Reshaping a nanobody interface on a Bacteroidales protein

The nanobody covers a mostly helical surface where isoleucine, valine and leucine side chains lie alongside polar and charged ones. This surface belongs to the target, a dinitrogenase iron-molybdenum cofactor biosynthesis domain-containing protein from Bacteroidales. All structures and outcomes here come from computation rather than measurement.

Target sequence: MIIAISIDKEDNLDQPVSENFGRSQWFCLYNTDTKIVRFIENIAGAAKQNAGIKTINFLLELNVDIVVSGRFGTIATVLLREKNIQIIIPQKTKILSEIINQLKNQKL

Starting nanobody: EVQLVESGGGLVQPGRSLTLSCAASGFTLSTYVSGWYRQAPGKQRELVAAIYKEFTEYADSVKGRFTISRDNAKNSIYLQMNSLRPEDTALYYCAAVHPSTSEEYWGQGTQVTVSS

A model of the two together, with the target as the first chain:
Amino acid sequence: MIIAISIDKEDNLDQPVSENFGRSQWFCLYNTDTKIVRFIENIAGAAKQNAGIKTINFLLELNVDIVVSGRFGTIATVLLREKNIQIIIPQKTKILSEIINQLKNQKL
Amino acid sequence: EVQLVESGGGLVQPGRSLTLSCAASGFTLSTYVSGWYRQAPGKQRELVAAIYKEFTEYADSVKGRFTISRDNAKNSIYLQMNSLRPEDTALYYCAAVHPSTSEEYWGQGTQVTVSS
Repeated sequence: MIIAISIDKEDNLDQPVSENFGRSQWFCLYNTDTKIVRFIENIAGAAKQNAGIKTINFLLELNVDIVVSGRFGTIATVLLREKNIQIIIPQKTKILSEIINQLKNQKL
Repeated sequence: EVQLVESGGGLVQPGRSLTLSCAASGFTLSTYVSGWYRQAPGKQRELVAAIYKEFTEYADSVKGRFTISRDNAKNSIYLQMNSLRPEDTALYYCAAVHPSTSEEYWGQGTQVTVSS
């Protein structure tokens, strides 16, 4: 499975998960099969219009199965559910490194 | 020609109900993510409800009071608005956005006024 975690800074493991899924500047991608963590810029997040739709289409090209963000818009939620992409909104643990550690220990 | 035409707005007392309708022509509405937005004077436009296939979602401010539905045979969506409050007073717009291309269409709006 490929898990995309919305974040706003490249390469900072202490940052919180972004509160804006569609306009987050970066994603942290975690591949549960390979255990590889990588950072990718969300070029769709700067779109003038419909950033949420464009971000979803960007993540679909990356074969993302699960998205983690502090907040999802109404359109984004409807589309993610239709694409069978799981949505996770962290309630307690919001720091990227802590979320990655939970994912590595299979505590989704 | 592509059109979205809203109807059903009006003046109602608090606690009453209204049903808004939006008919699409020139395209198949069910292939778009469609929904209702509203804009009150001096405020930003906000998404109220969205529907795509069997999936629906609502703004927190209307959840439990408003219901979006679609009738594919009539190429239309509806917004059932129950337990209306003065803060629901706004111009209500129907909109559709293509899930792949982001192409979007908007209606002209229908006014809903909730007042004693």

Numbering runs sequentially along each chain, with no antibody scheme. At the start, the binder's CDR1 residue Val33 rests on target Ile75 and Leu79, and its framework residue Leu47 on target Thr74 and Ile75. CDR2 follows the target from Thr74 to Glu82, while CDR3 reaches target Asn50, Ile53, Asn57 and Leu79. Every swap is in the binder, and each variant is built on and compared with the baseline, the best design so far.

1. Suppose tyrosine 52 goes to asparagine and serine 102 to aspartate: what happens? Predicted binding weakens sharply, and the baseline stays. In CDR2, Tyr52 lies against target Val78, Leu79 and Glu82, while Ser102 in CDR3 has a backbone hydrogen bond with target Asn50. The variant cannot be placed reliably, so lost aromatic packing and the added charge are only possible causes.

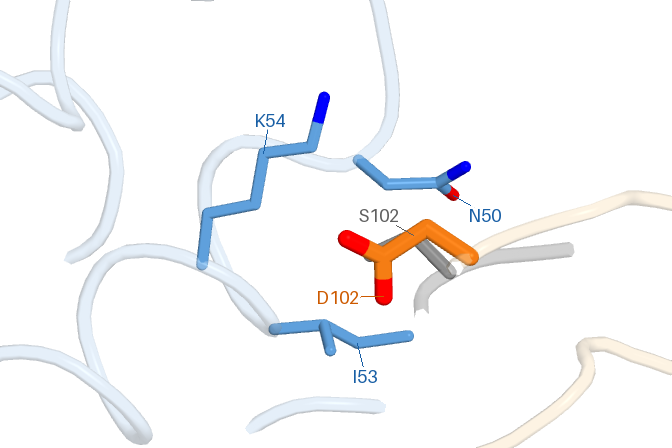
Serine 102 to aspartate, laid onto the earlier design's pose near target Asn50, Ile53 and Lys54, with the old side chain gray, the new one orange and target residues blue. Only one of the repeated predictions is pictured each time, with dashes for its possible hydrogen bonds; the text follows the consensus of the predictions, so the two can differ.

2. Is tyrosine 52 to arginine with glutamate 57 to aspartate worth pursuing? Not for binding, which is predicted to stay about level. Arg52 gives up target Leu79 but forms a salt bridge with target Glu82. Also in CDR2, the shorter Asp57 exchanges a salt bridge with target Arg81 for a hydrogen bond to target Thr77. Gains and losses may cancel, and neither swap is kept.

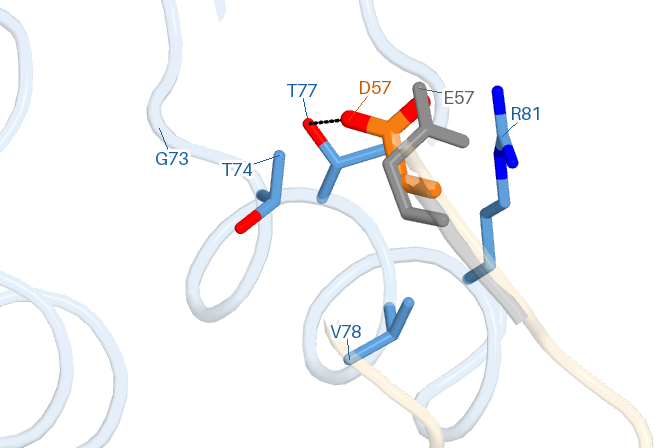
Glutamate 57 to aspartate beside target Thr74, Thr77 and Arg81.

3. Should I worry about changing glutamate 57 to aspartate and serine 102 to glycine? No, modelled binding hardly moves, and the baseline stands. Gly102 keeps the backbone hydrogen bond with target Asn50. The salt bridge to target Arg81 disappears, as does the hydrogen bond between binder Pro99 and target Asn57, suggesting that neither is essential here.

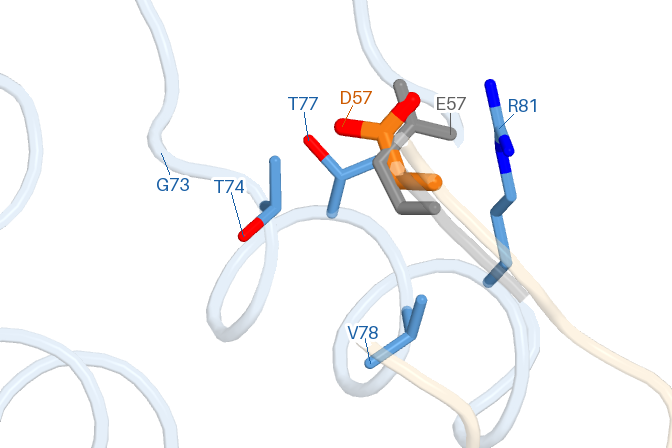
Glutamate 57 to aspartate with target Thr74, Thr77, Val78 and Arg81.

4. What if tyrosine 52 changes to phenylalanine and valine 97 to alanine? Little change in binding is expected, and neither is adopted. Phe52 still meets target Leu79 and Glu82, so the hydroxyl seems dispensable. In CDR3, Ala97 largely lets go of target Ile53, perhaps offset by a new hydrogen bond from binder Glu104 to target Asn50.

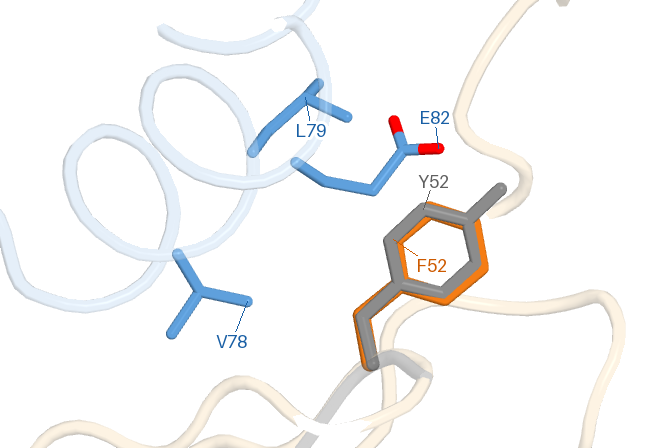
Tyrosine 52 to phenylalanine near target Val78, Leu79 and Glu82.

5. Does tyrosine 52 to arginine with threonine 56 to isoleucine merit a follow-up? No, it is predicted to bind far worse. The baseline's Thr56, in CDR2, has a backbone hydrogen bond with target Arg81, but the variant's contacts are uncertain. Since variant 2 tolerates Arg52, suspicion falls on Ile56 or the combination.

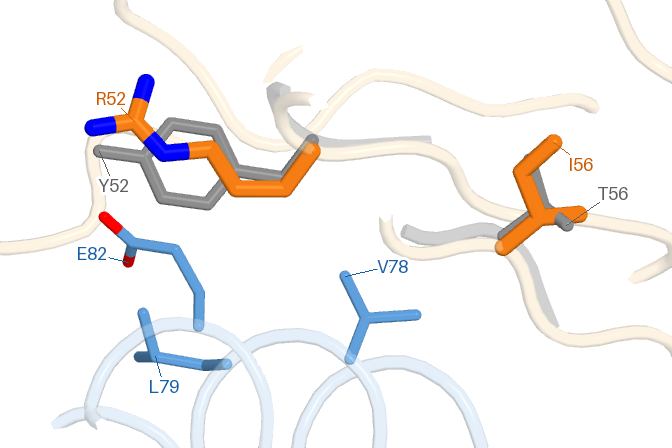
Tyrosine 52 to arginine and threonine 56 to isoleucine, with target Val78, Leu79 and Glu82.

6. Could isoleucine 51 to valine and histidine 98 to aspartate hurt binding? Yes, it is predicted to worsen, and both are dropped. Ile51 in CDR2 only grazes target Val78, and His98 in CDR3 only grazes target Ile53. With no dependable model of the new complex, these faint contacts leave the loss unexplained.

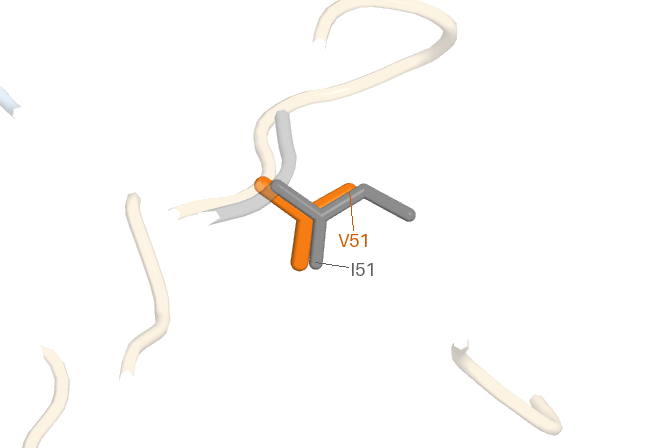
Isoleucine 51 to valine, with no target residue close enough to draw.

7. Suppose valine 33 goes to threonine and serine 100 to arginine: how does binding respond? It falls steeply in the prediction, so the baseline remains. Val33 sits on target Ile75 and Leu79, whereas Ser100 in CDR3 scarcely reaches target Asn57. A hydroxyl may suit those hydrophobic residues poorly, or arginine may be too bulky, but no trustworthy pose settles it.

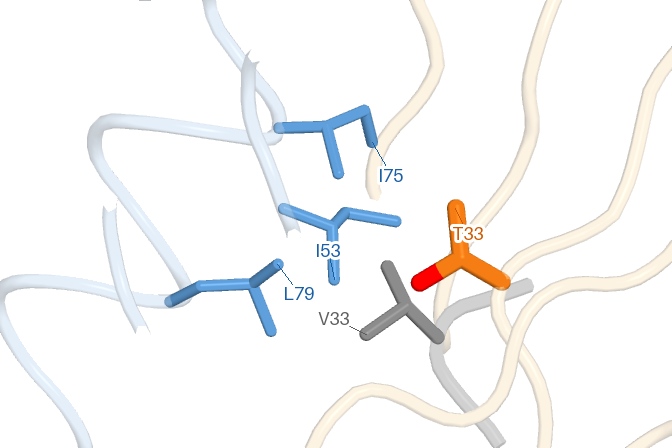
Valine 33 to threonine near target Ile53, Ile75 and Leu79.

8. Is proline 99 to phenylalanine with serine 100 to leucine worth keeping? No, computed binding is weaker. Pro99 touches target Leu79 and has a backbone hydrogen bond with target Asn57. Proline restricts backbone shape, so replacing it and enlarging its neighbour could distort CDR3, though the variant's placement is unresolved.

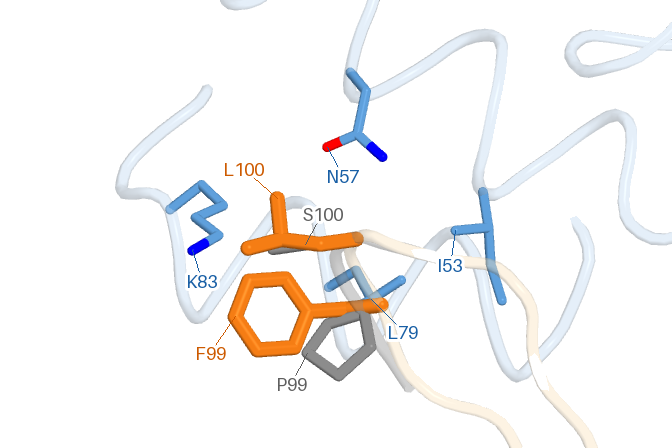
Proline 99 to phenylalanine and serine 100 to leucine, with target Ile53, Asn57 and Leu79.

9. Is there a risk in changing glutamate 57 to valine and proline 99 to phenylalanine? Yes, binding is expected to weaken, and the pair is set aside. Valine cannot form Glu57's salt bridge with target Arg81, but earlier variants tolerate losing it. That makes the recurring Phe99 a plausible cause, without a reliable structure to confirm it.

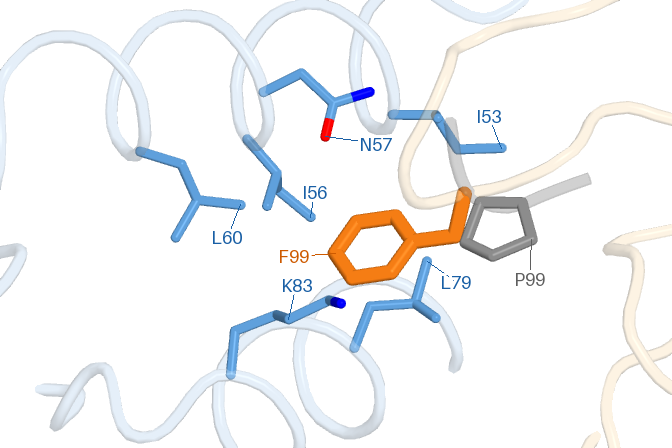
Proline 99 to phenylalanine near target Ile53, Asn57 and Leu79.

10. What would serine 100 to leucine and serine 102 to aspartate do? They would greatly weaken predicted binding, and neither stays. The serines lie by target Asn57 and Asn50, respectively, and their replacements cannot be positioned with confidence. Both swaps appear in earlier losses, hinting that this polar edge disfavors greasy bulk, added charge or both.

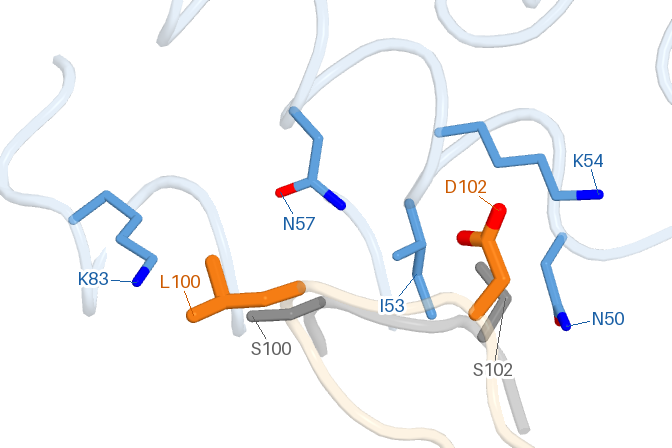
Serine 100 to leucine and serine 102 to aspartate, with target Asn50, Lys54 and Asn57.

11. Is there anything to gain from isoleucine 51 to valine with serine 100 to asparagine? Not in predicted binding, so the baseline holds. Like their predecessors, Val51 merely brushes target Val78 and Asn100 target Asn57. Modest changes seem acceptable at these margins.

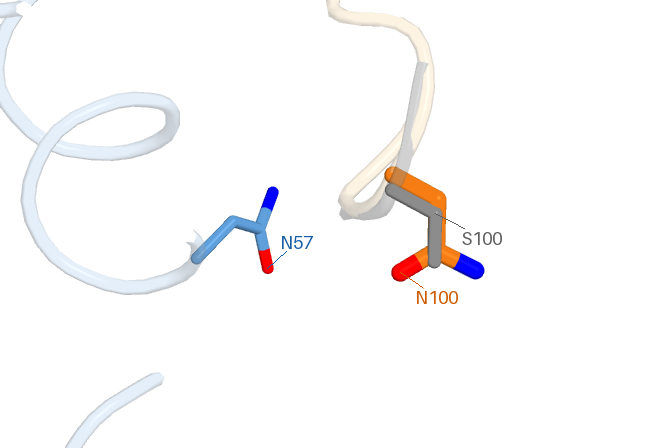
Serine 100 to asparagine beside target Asn57.

12. Should I worry about alanine 50 to isoleucine and glutamate 57 to glycine? No, predicted binding improves greatly, and this becomes the baseline. In CDR2, Ala50 hardly reaches target Thr74, Ile75 and Val78, whereas Ile50 presses against them. Gly57 gives up the salt bridge with target Arg81. Elsewhere, binder Glu104 gains a hydrogen bond to target Asn50, and binder Val33 loses target Ile75. Fuller hydrophobic packing may explain the gain, with glycine perhaps making room, but the swaps' shares cannot be separated.

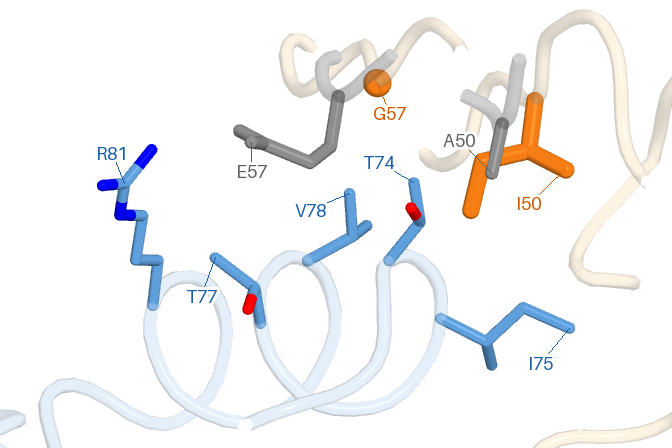
Alanine 50 to isoleucine and glutamate 57 to glycine, with target Thr74, Ile75, Val78 and Arg81.

13. Suppose tyrosine 52 goes to arginine and serine 102 to arginine: what follows? Modelled binding drops heavily, and both are discarded. Tyr52 covers target Leu79 and Glu82, and Ser102 sits against target Asn50. No credible pose emerges, but a long, charged residue at binder position 102 might crowd that site or be repelled by target Lys54.

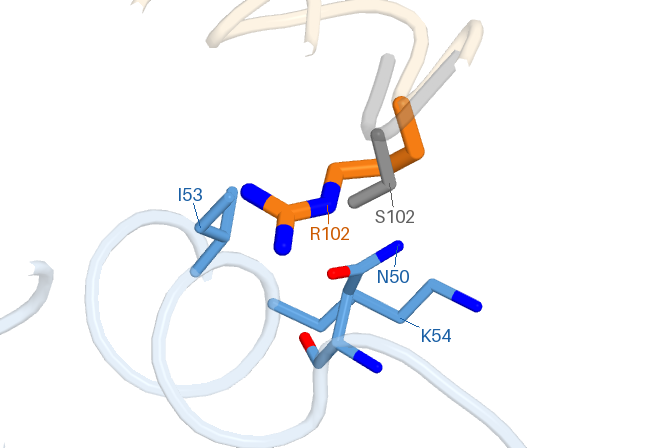
Serine 102 to arginine, laid onto the earlier design's pose near target Asn50, Ile53 and Lys54.

14. Is valine 33 to isoleucine with lysine 53 to tyrosine worth taking forward? Not for binding, which is computed to be about the same. Ile33 reaches target Ile75 as well as Leu79. In CDR2, Tyr53 still touches target Glu82 but lacks lysine's salt bridge, so extra packing may balance a lost charge pair.

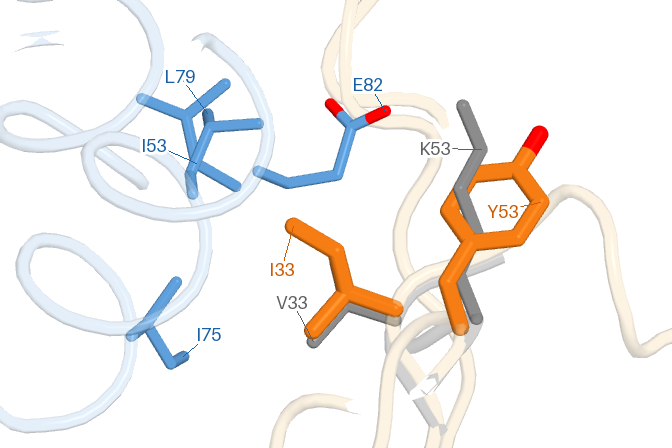
Valine 33 to isoleucine and lysine 53 to tyrosine, with target Ile75, Leu79 and Glu82.

15. Might glycine 57 to tyrosine and serine 100 to methionine damage binding? Yes, a large loss is predicted, leaving the baseline in place. There, Gly57 skims target Thr74 and Val78, and Ser100 has a backbone hydrogen bond with target Asn57. Either large replacement could crowd the interface, although the resulting arrangement is unclear.

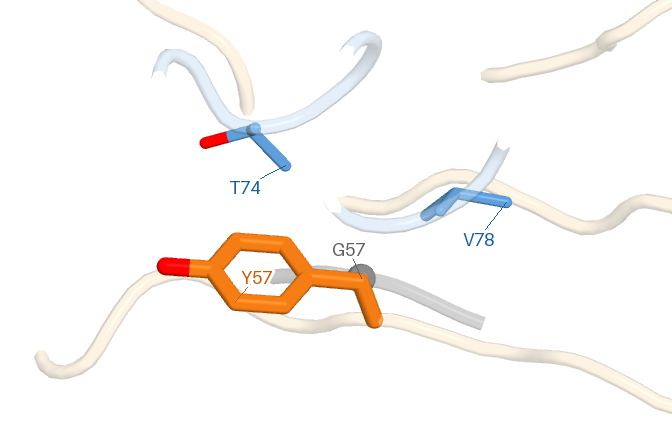
Glycine 57 to tyrosine near target Thr74 and Val78.

16. What happens with valine 33 to isoleucine and valine 97 to isoleucine? Binding is predicted to improve, and both join the baseline. Ile33 keeps target Leu79 and adds target Ile53, which binder position 97 continues to touch. Binder Pro99 loses contact with target Leu79. The slightly larger branched side chains probably fill this hydrophobic area better, though neither earns the credit alone.

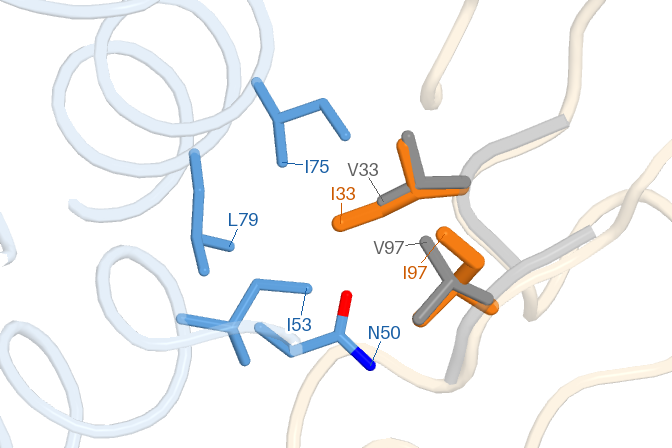
Valine 33 to isoleucine and valine 97 to isoleucine, with target Ile53, Ile75 and Leu79.

17. Does tyrosine 52 to leucine with proline 99 to leucine deserve a place? No, expected binding is weaker. Leu52 retains target Glu82 but loses target Leu79, and binder Leu47 slips off target Ile75. Leu99 preserves the backbone hydrogen bond with target Asn57, so the cost may lie in lost aromatic reach or loop rigidity.

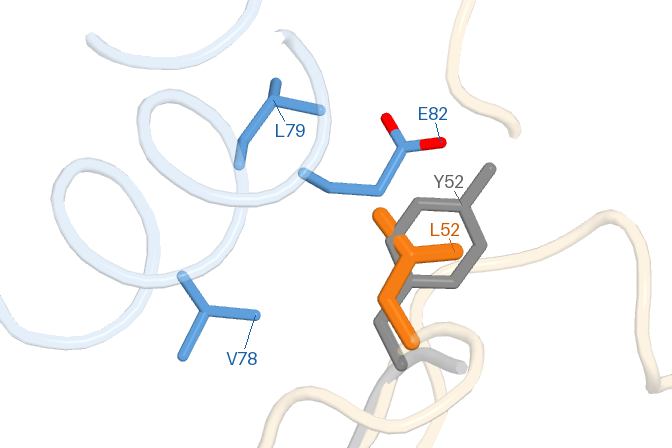
Tyrosine 52 to leucine beside target Val78, Leu79 and Glu82.

18. Are lysine 53 to arginine and phenylalanine 55 to glutamine cause for concern? Yes, predicted binding declines, and neither is retained. Though still positive, Arg53 touches target Glu82 without the salt bridge. In CDR2, Gln55 keeps phenylalanine's contacts with target Arg81 and Glu82 and adds target Val78. That addition apparently cannot make up for the missing charge pair or aromatic ring.

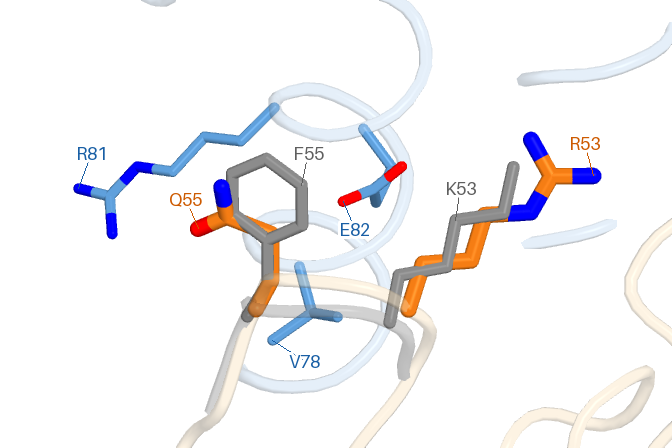
Lysine 53 to arginine and phenylalanine 55 to glutamine, with target Val78, Arg81 and Glu82.

19. Suppose isoleucine 50 goes to valine and serine 102 to threonine: what is the effect? Modelled binding improves, and both are carried forward. Val50 releases target Thr74 but holds target Ile75 and Val78, while binder Ile33 gains target Ile75. Ser102 rests only on target Asn50, whereas Thr102 also reaches target Ile53 and Lys54. Threonine's extra methyl group may extend the packing while valine lets its neighbours settle.

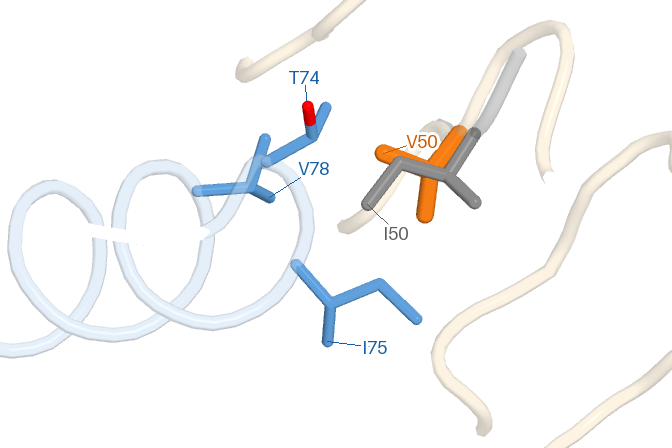
Isoleucine 50 to valine near target Thr74, Ile75 and Val78.

Variant 19 is the best design overall, with a confidently modelled interface and far better predicted binding than the start. Its net swaps are valine 33 to isoleucine, alanine 50 to valine, glutamate 57 to glycine, valine 97 to isoleucine and serine 102 to threonine.

Final nanobody: EVQLVESGGGLVQPGRSLTLSCAASGFTLSTYISGWYRQAPGKQRELVAVIYKEFTGYADSVKGRFTISRDNAKNSIYLQMNSLRPEDTALYYCAAIHPSTTEEYWGQGTQVTVSS

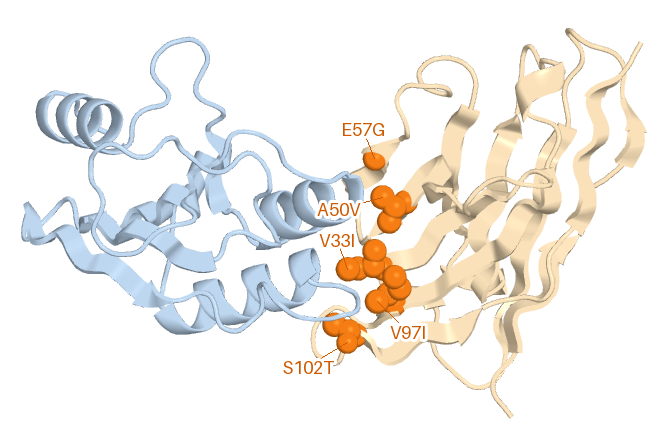
The whole final complex, with the target pale blue, the binder pale orange and side chains that differ from the start as orange spheres.

What does this target want from a binder? The predictions favor branched hydrophobic side chains over target Ile53, Ile75, Val78 and Leu79, supplied by binder Ile33, Leu47 and valine or isoleucine at position 50, with isoleucine also at 97. Around target Arg81 and Glu82, they favor aromatic rings at binder positions 52 and 55 and a salt-bridging lysine at 53. Binder position 57 can forgo its charge, and does well as glycine alongside an enlarged residue 50. At the polar edge, binder Pro99 and Ser100 have backbone hydrogen bonds with target Asn57, while the small, neutral Thr102 and hydrogen-bonding Glu104 of the binder meet target Asn50.

Because the swaps come in pairs, the warnings about single binder positions are inferences. The predictions argue against replacing Pro99, placing arginine, leucine or methionine at 100, or adding a charge at 102. On thinner evidence, they also disfavor a polar residue at 33, asparagine or leucine at 52, isoleucine at 56, a large ring at 57 and aspartate at 98.